A tyrosine on a strand stands out among the helices and loops that form the rest of this site on the ribonuclease VapC. Around it lie leucines, alanines and several charged side chains, all facing a 76-residue minibinder.

Target sequence: MITLDTSALFALLNRKDPDHGRVKALLLFDPGPYLVPMGILAEIAYLVERRLGLAALEALLQDLEAGAFSLECGEKDLPRVRALVTRYRDLPLGLADAAVVAVAERSGGLVLSLDRHFHVVAEEGTIRVLP

Starting binder: SGPAEREILRLLRIADDPRLSRSERRAVFRQIVALVENHDISHALKARVRRNLRKHGFPFAFLPYNDFDDDAAAAQ

Every structure and outcome here comes from prediction, with no assay behind it. Each mutant is compared with the template, the best design so far, and swaps are always in the binder.

## Mutant 1: R30L

Arg30, in the binder's second helix, rests against target Leu28 and Phe29. Swapping it for leucine is predicted to be harmless, and the template stays. Leucine reaches only Leu28, which seems to be enough in this background.

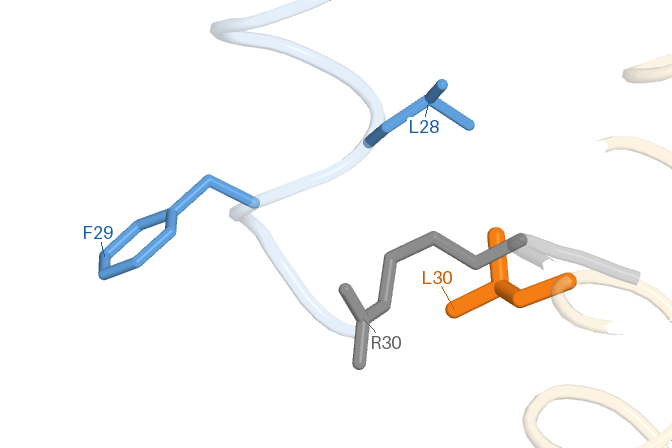
R30L beside target Leu28 and Phe29, with the old side chain gray, the new one orange and target residues blue. These views use one predicted model apiece and draw its polar contacts as dashes; the text follows the consensus of the predictions, so the two can differ.

## Mutant 2: P59D

The binder's loop residue Pro59 nestles against target Tyr34, Ala68 and Phe69. The aspartate mutant is a poorer predicted binder. It cannot be placed reliably on the target, but a charge probably suits this nonpolar patch badly.

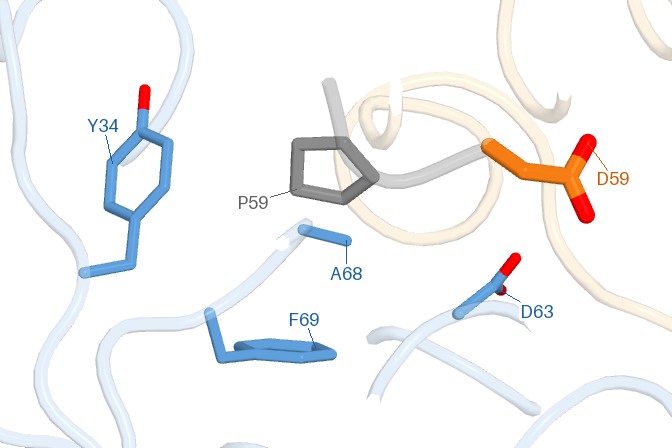
P59D with target Tyr34, Asp63, Ala68 and Phe69.

## Mutant 3: G57I+Y65V

Loop residue Gly57 grazes target Gly67 and Ala68. Tyr65, in the fourth helix, lies among target Leu13, Ala56, Ala59 and Leu60, hydrogen bonding to Asp63 and, backbone to backbone, to Leu13. The pair is predicted to be harmful. No dependable complex emerges, so lost glycine flexibility and lost aromatic bulk are both possible causes.

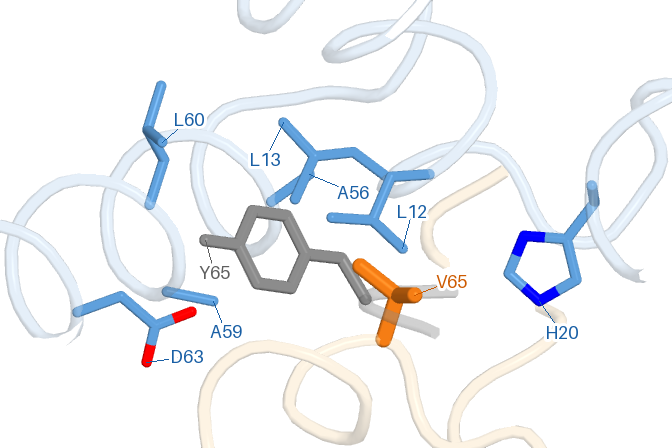
Y65V with target residues including Leu13, Ala56, Ala59, Leu60 and Asp63.

## Mutant 4: P59L

Leucine replaces the proline that meets target Tyr34, Ala68 and Phe69. This mutant is inferior by the score, and its placement is uncertain. Since a nonpolar replacement also falls short, proline's compact shape or its restraint on the loop may matter.

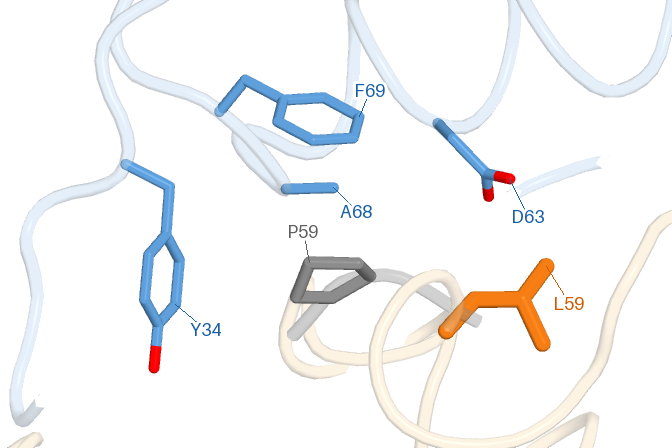
P59L with target Tyr34, Asp63, Ala68 and Phe69.

## Mutant 5: F60S

Phe60, next along the loop, leans on target Ala59 and Asp63. Serine here gives a far better predicted binder, which becomes the template. Ser60 hydrogen bonds to Asp63 through both backbone and side chain, and a small hydroxyl group probably suits that carboxylate better than a phenyl ring does.

Elsewhere, binder Arg30 and Tyr65 gain hydrogen bonds to the target backbone at Leu28 and Ala59, respectively. Binder Phe62 reaches target Leu12 but loses its backbone bond to Lys24.

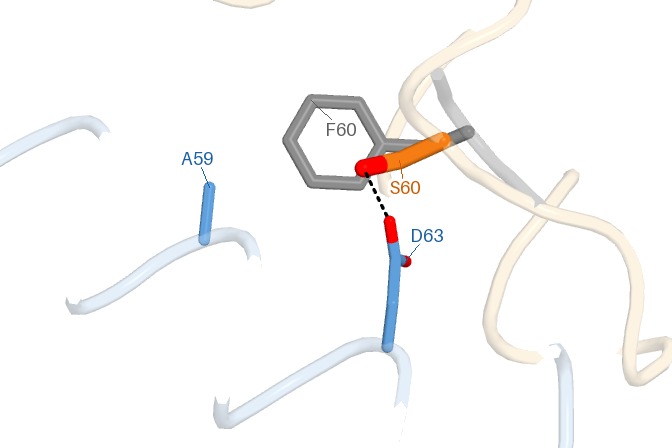
F60S with target Ala59 and Asp63.

## Mutant 6: R30K+D70T

Arg30 now bonds to the backbone of target Leu28 while touching Leu28 and Phe29. Asp70, in the fourth helix, forms a salt bridge with target Lys16. Together the swaps are predicted to be harmful. Lys30 keeps only the packing against Leu28, and Thr70 has no lasting partner. Either loss could contribute.

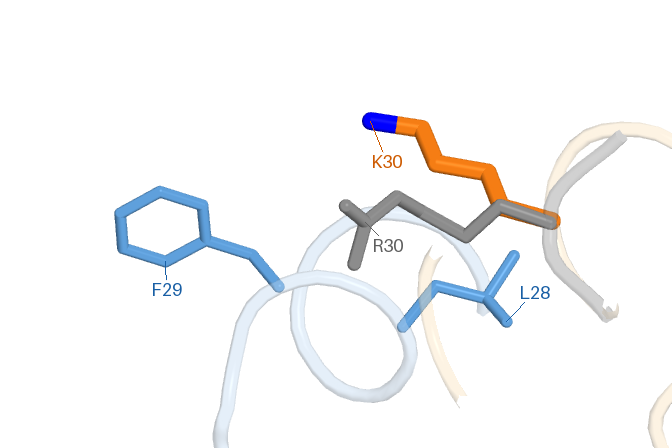
R30K with target Leu28 and Phe29.

## Mutant 7: D70W

Asp70, the partner of target Lys16, now changes alone. Tryptophan is predicted to be harmless, though it is not kept. It gives up the salt bridge and lies against target Ala55. The bridge thus looks replaceable, which points tentatively to R30K as the cost in the previous mutant.

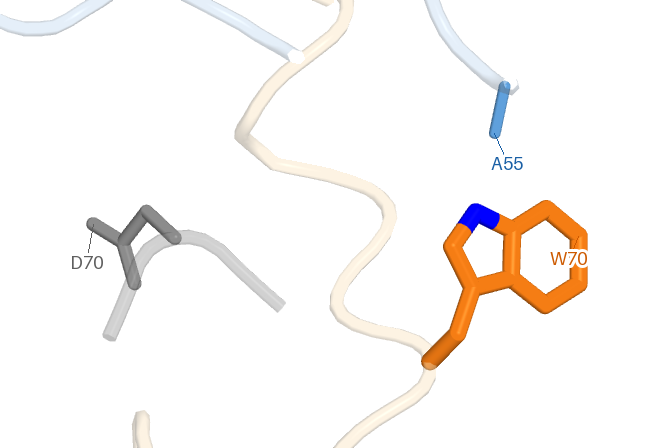
D70W near target Ala55, with the old binder laid onto the new pose.

## Mutant 8: P64Y

Pro64 sits just before the fourth helix, against target Arg15 and His20. The tyrosine mutant is inferior by the score. Tyr64 touches and hydrogen bonds to Arg15 but leaves His20, and binder Asp67 loses its salt bridge to Arg15. The larger residue may disturb its neighbors more than its new bond repays.

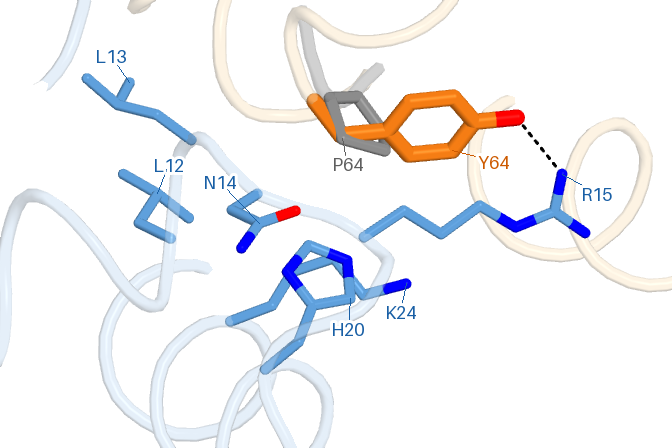
P64Y with target residues including Arg15 and His20.

## Mutant 9: E37S+F58H

Glu37, in the second helix, forms a salt bridge with target Lys24, while loop residue Phe58 skims target Asp63 and Ala68. The result is a poorer predicted binder. Ser37 offers Lys24 only a hydrogen bond, and His58 remains peripheral. The lost charge pair is a plausible cause, but neither swap is tested alone.

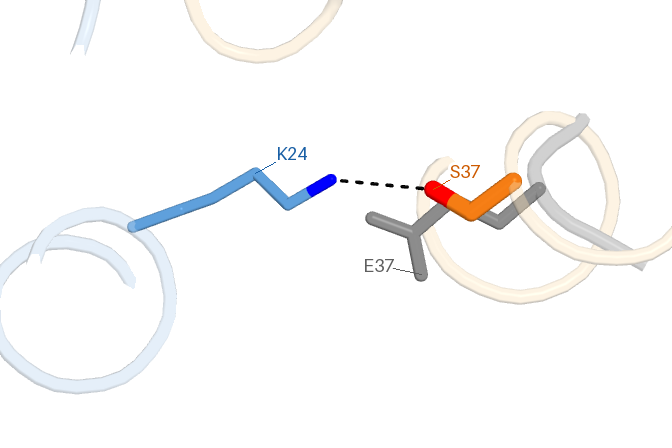
E37S with target Lys24.

## Mutant 10: R26L

Arg26, in the second helix, touches target Leu28 and bonds to its backbone. Leucine is predicted to be helpful and joins the template. It lies across target Leu28, Asp30 and Pro31, while binder Arg22 gains a hydrogen bond to the Pro31 backbone and binder Arg54 bonds to target Gln62. A shorter, nonpolar side chain may let the helix settle better here.

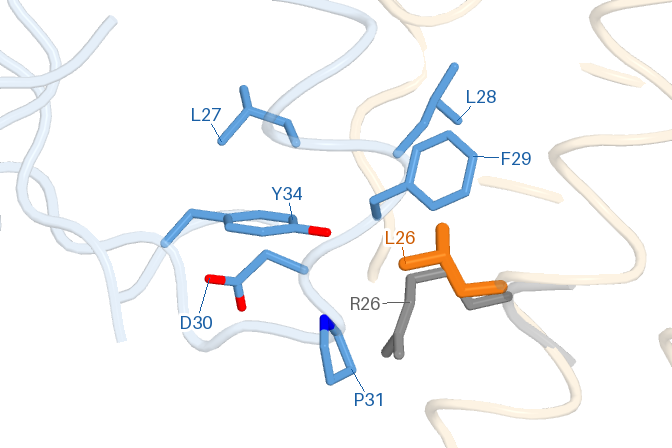
R26L with target residues including Leu28, Asp30 and Pro31.

## Mutant 11: R30M

Arg30 still contacts target Leu28 and Phe29 and bonds to the Leu28 backbone. With methionine, the design is far inferior by the score. Met30 touches both residues but cannot donate the hydrogen bond, suggesting that packing alone no longer suffices.

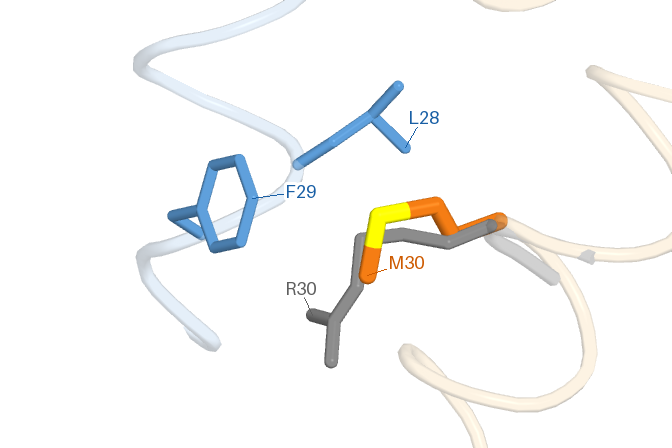
R30M with target Leu28 and Phe29.

## Mutant 12: R30F+D67W

The same arginine changes along with Asp67, the fourth-helix residue that pairs with target Arg15. This is a much poorer predicted binder. Phe30 touches only target Leu28. Trp67 moves to target Leu13, Ala59 and Leu60, bonding to the Leu13 backbone, and binder Pro64 loses its packing against Arg15 and His20. The new aromatic contacts apparently cannot make up for what is lost.

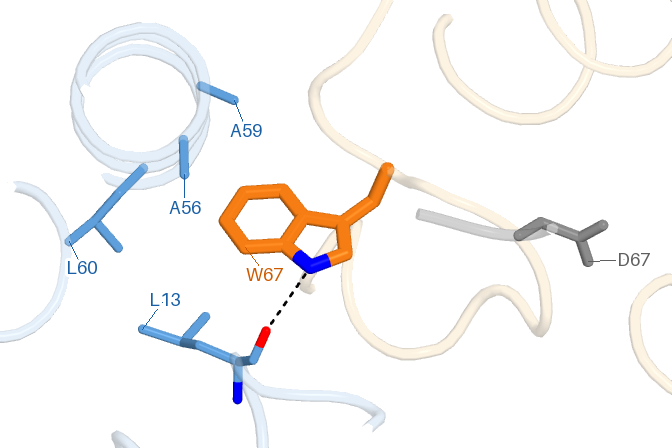
D67W with target Leu13, Ala56, Ala59 and Leu60, the old binder overlaid on the new pose.

## Mutant 13: R30V

Valine takes the place of Arg30 beside target Leu28 and Phe29. The swap is predicted to be harmful. Val30 touches Leu28 alone and lacks the bond to its backbone. That bond may also explain why R30L is tolerated: in the starting design, Arg30 has no such bond to lose.

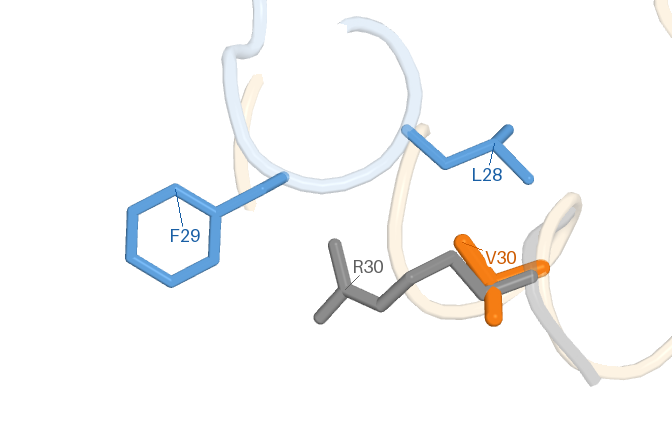
R30V with target Leu28 and Phe29.

## Mutant 14: R22K+Y65I

Arg22, in the second helix, touches target Pro31 and bonds to its backbone, and in this comparison Tyr65 rests on target Ala59. The mutant is about level by the score, so the template stays. Lys22 keeps only the Pro31 packing, and Ile65 meets target Ala55 and Ala56. Binder Asn66 loses its bonds to target Asn14 and Arg15, while binder Asp67 gains a backbone bond to target Leu52, so gains and losses may cancel.

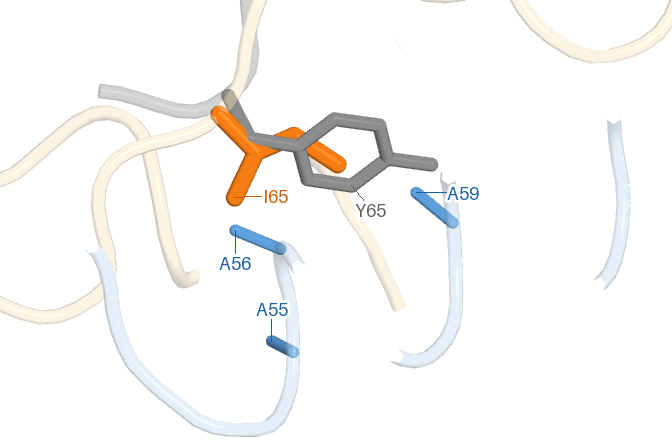
Y65I with target Ala55, Ala56 and Ala59.

## Mutant 15: F68V+D69A

In the fourth helix, Phe68 only brushes target Arg15, and Asp69 has no consistent partner. The double mutant is superior by the score and becomes the template. Val68 fits against target Ala55, Ala56 and Ala59, with Ala69 just reaching Ala55. Small nonpolar side chains plausibly suit this alanine-rich face, although the credit cannot be divided between the swaps.

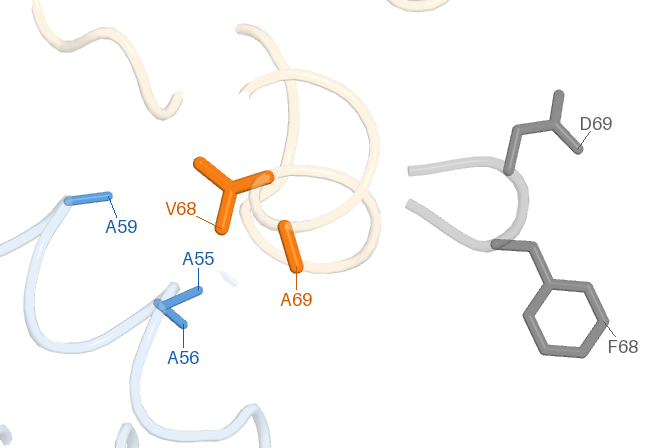
F68V+D69A with target Ala55, Ala56 and Ala59, the old binder overlaid on the new pose.

## Mutant 16: Y65F

Tyr65 lies among target Leu13, Ala56, Ala59 and Leu60, its hydroxyl bonding to Asp63 and to the backbone of Ala59 and Leu60. Removing the hydroxyl is predicted to be harmless, and the template keeps tyrosine. Phe65 retains the ring contacts and the backbone bond to Leu13, so the hydroxyl's bonds seem to add little.

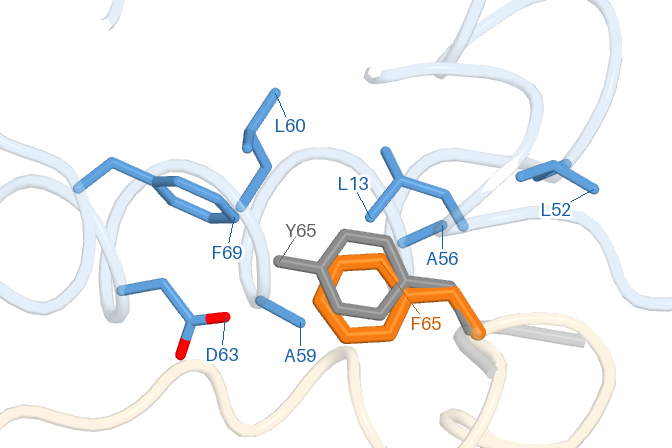
Y65F with target residues including Leu13, Ala56, Ala59, Leu60 and Asp63.

## Mutant 17: P59Y

Tyrosine replaces Pro59 against target Tyr34, Ala68 and Phe69. The swap is predicted to be very harmful. The ring keeps Tyr34 and Phe69 and extends to target Leu12 and Leu27. However, binder Ser60 loses its backbone bond to target Asp63, and binder Phe62 leaves Tyr34. The added reach probably comes at the price of a distorted loop.

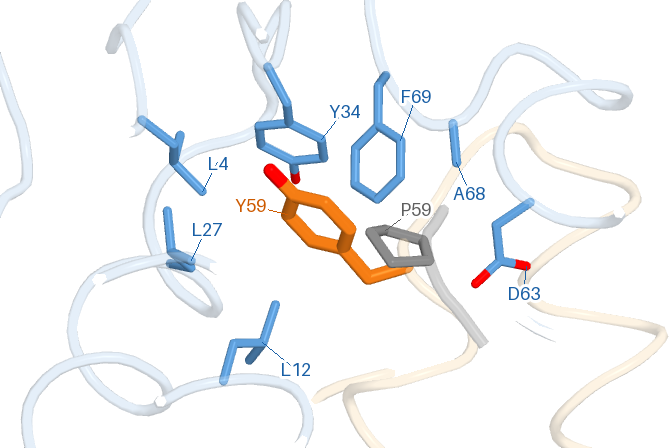
P59Y with target residues including Leu12, Leu27, Tyr34 and Phe69.

## The design and its site

The best design is mutant 15, which carries R26L+F60S+F68V+D69A and is a far better predicted binder than the start.

Final binder: SGPAEREILRLLRIADDPRLSRSERLAVFRQIVALVENHDISHALKARVRRNLRKHGFPSAFLPYNDVADDAAAAQ

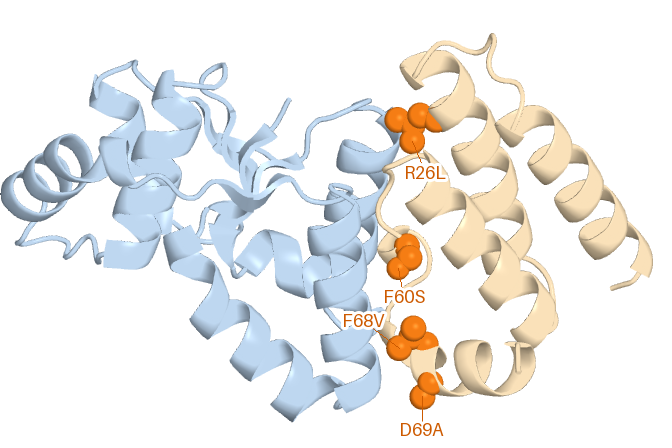
The whole final complex, with the target pale blue, the binder pale orange and side chains that differ from the start as orange spheres.

The predictions favor a binder loop with proline at 59 against target Tyr34, Ala68 and Phe69, followed by a small hydrogen-bonding residue at 60 for target Asp63. Proline is also preferred to tyrosine at 64. On the binder's second helix, they favor leucine at 26 and, once Ser60 is present, arginine at 30 to reach the backbone of target Leu28.

On the fourth helix, tyrosine and phenylalanine serve about equally at 65, small nonpolar residues are favored jointly at 68 and 69, and 70 accepts tryptophan. Acidic residues at 37 and 67, facing target Lys24 and Arg15, look worth keeping, though that evidence comes only from paired swaps. The changes to avoid are replacing the loop prolines, putting a bulky ring at 60, and trading the hydrogen bond of Arg30 for nonpolar contact alone.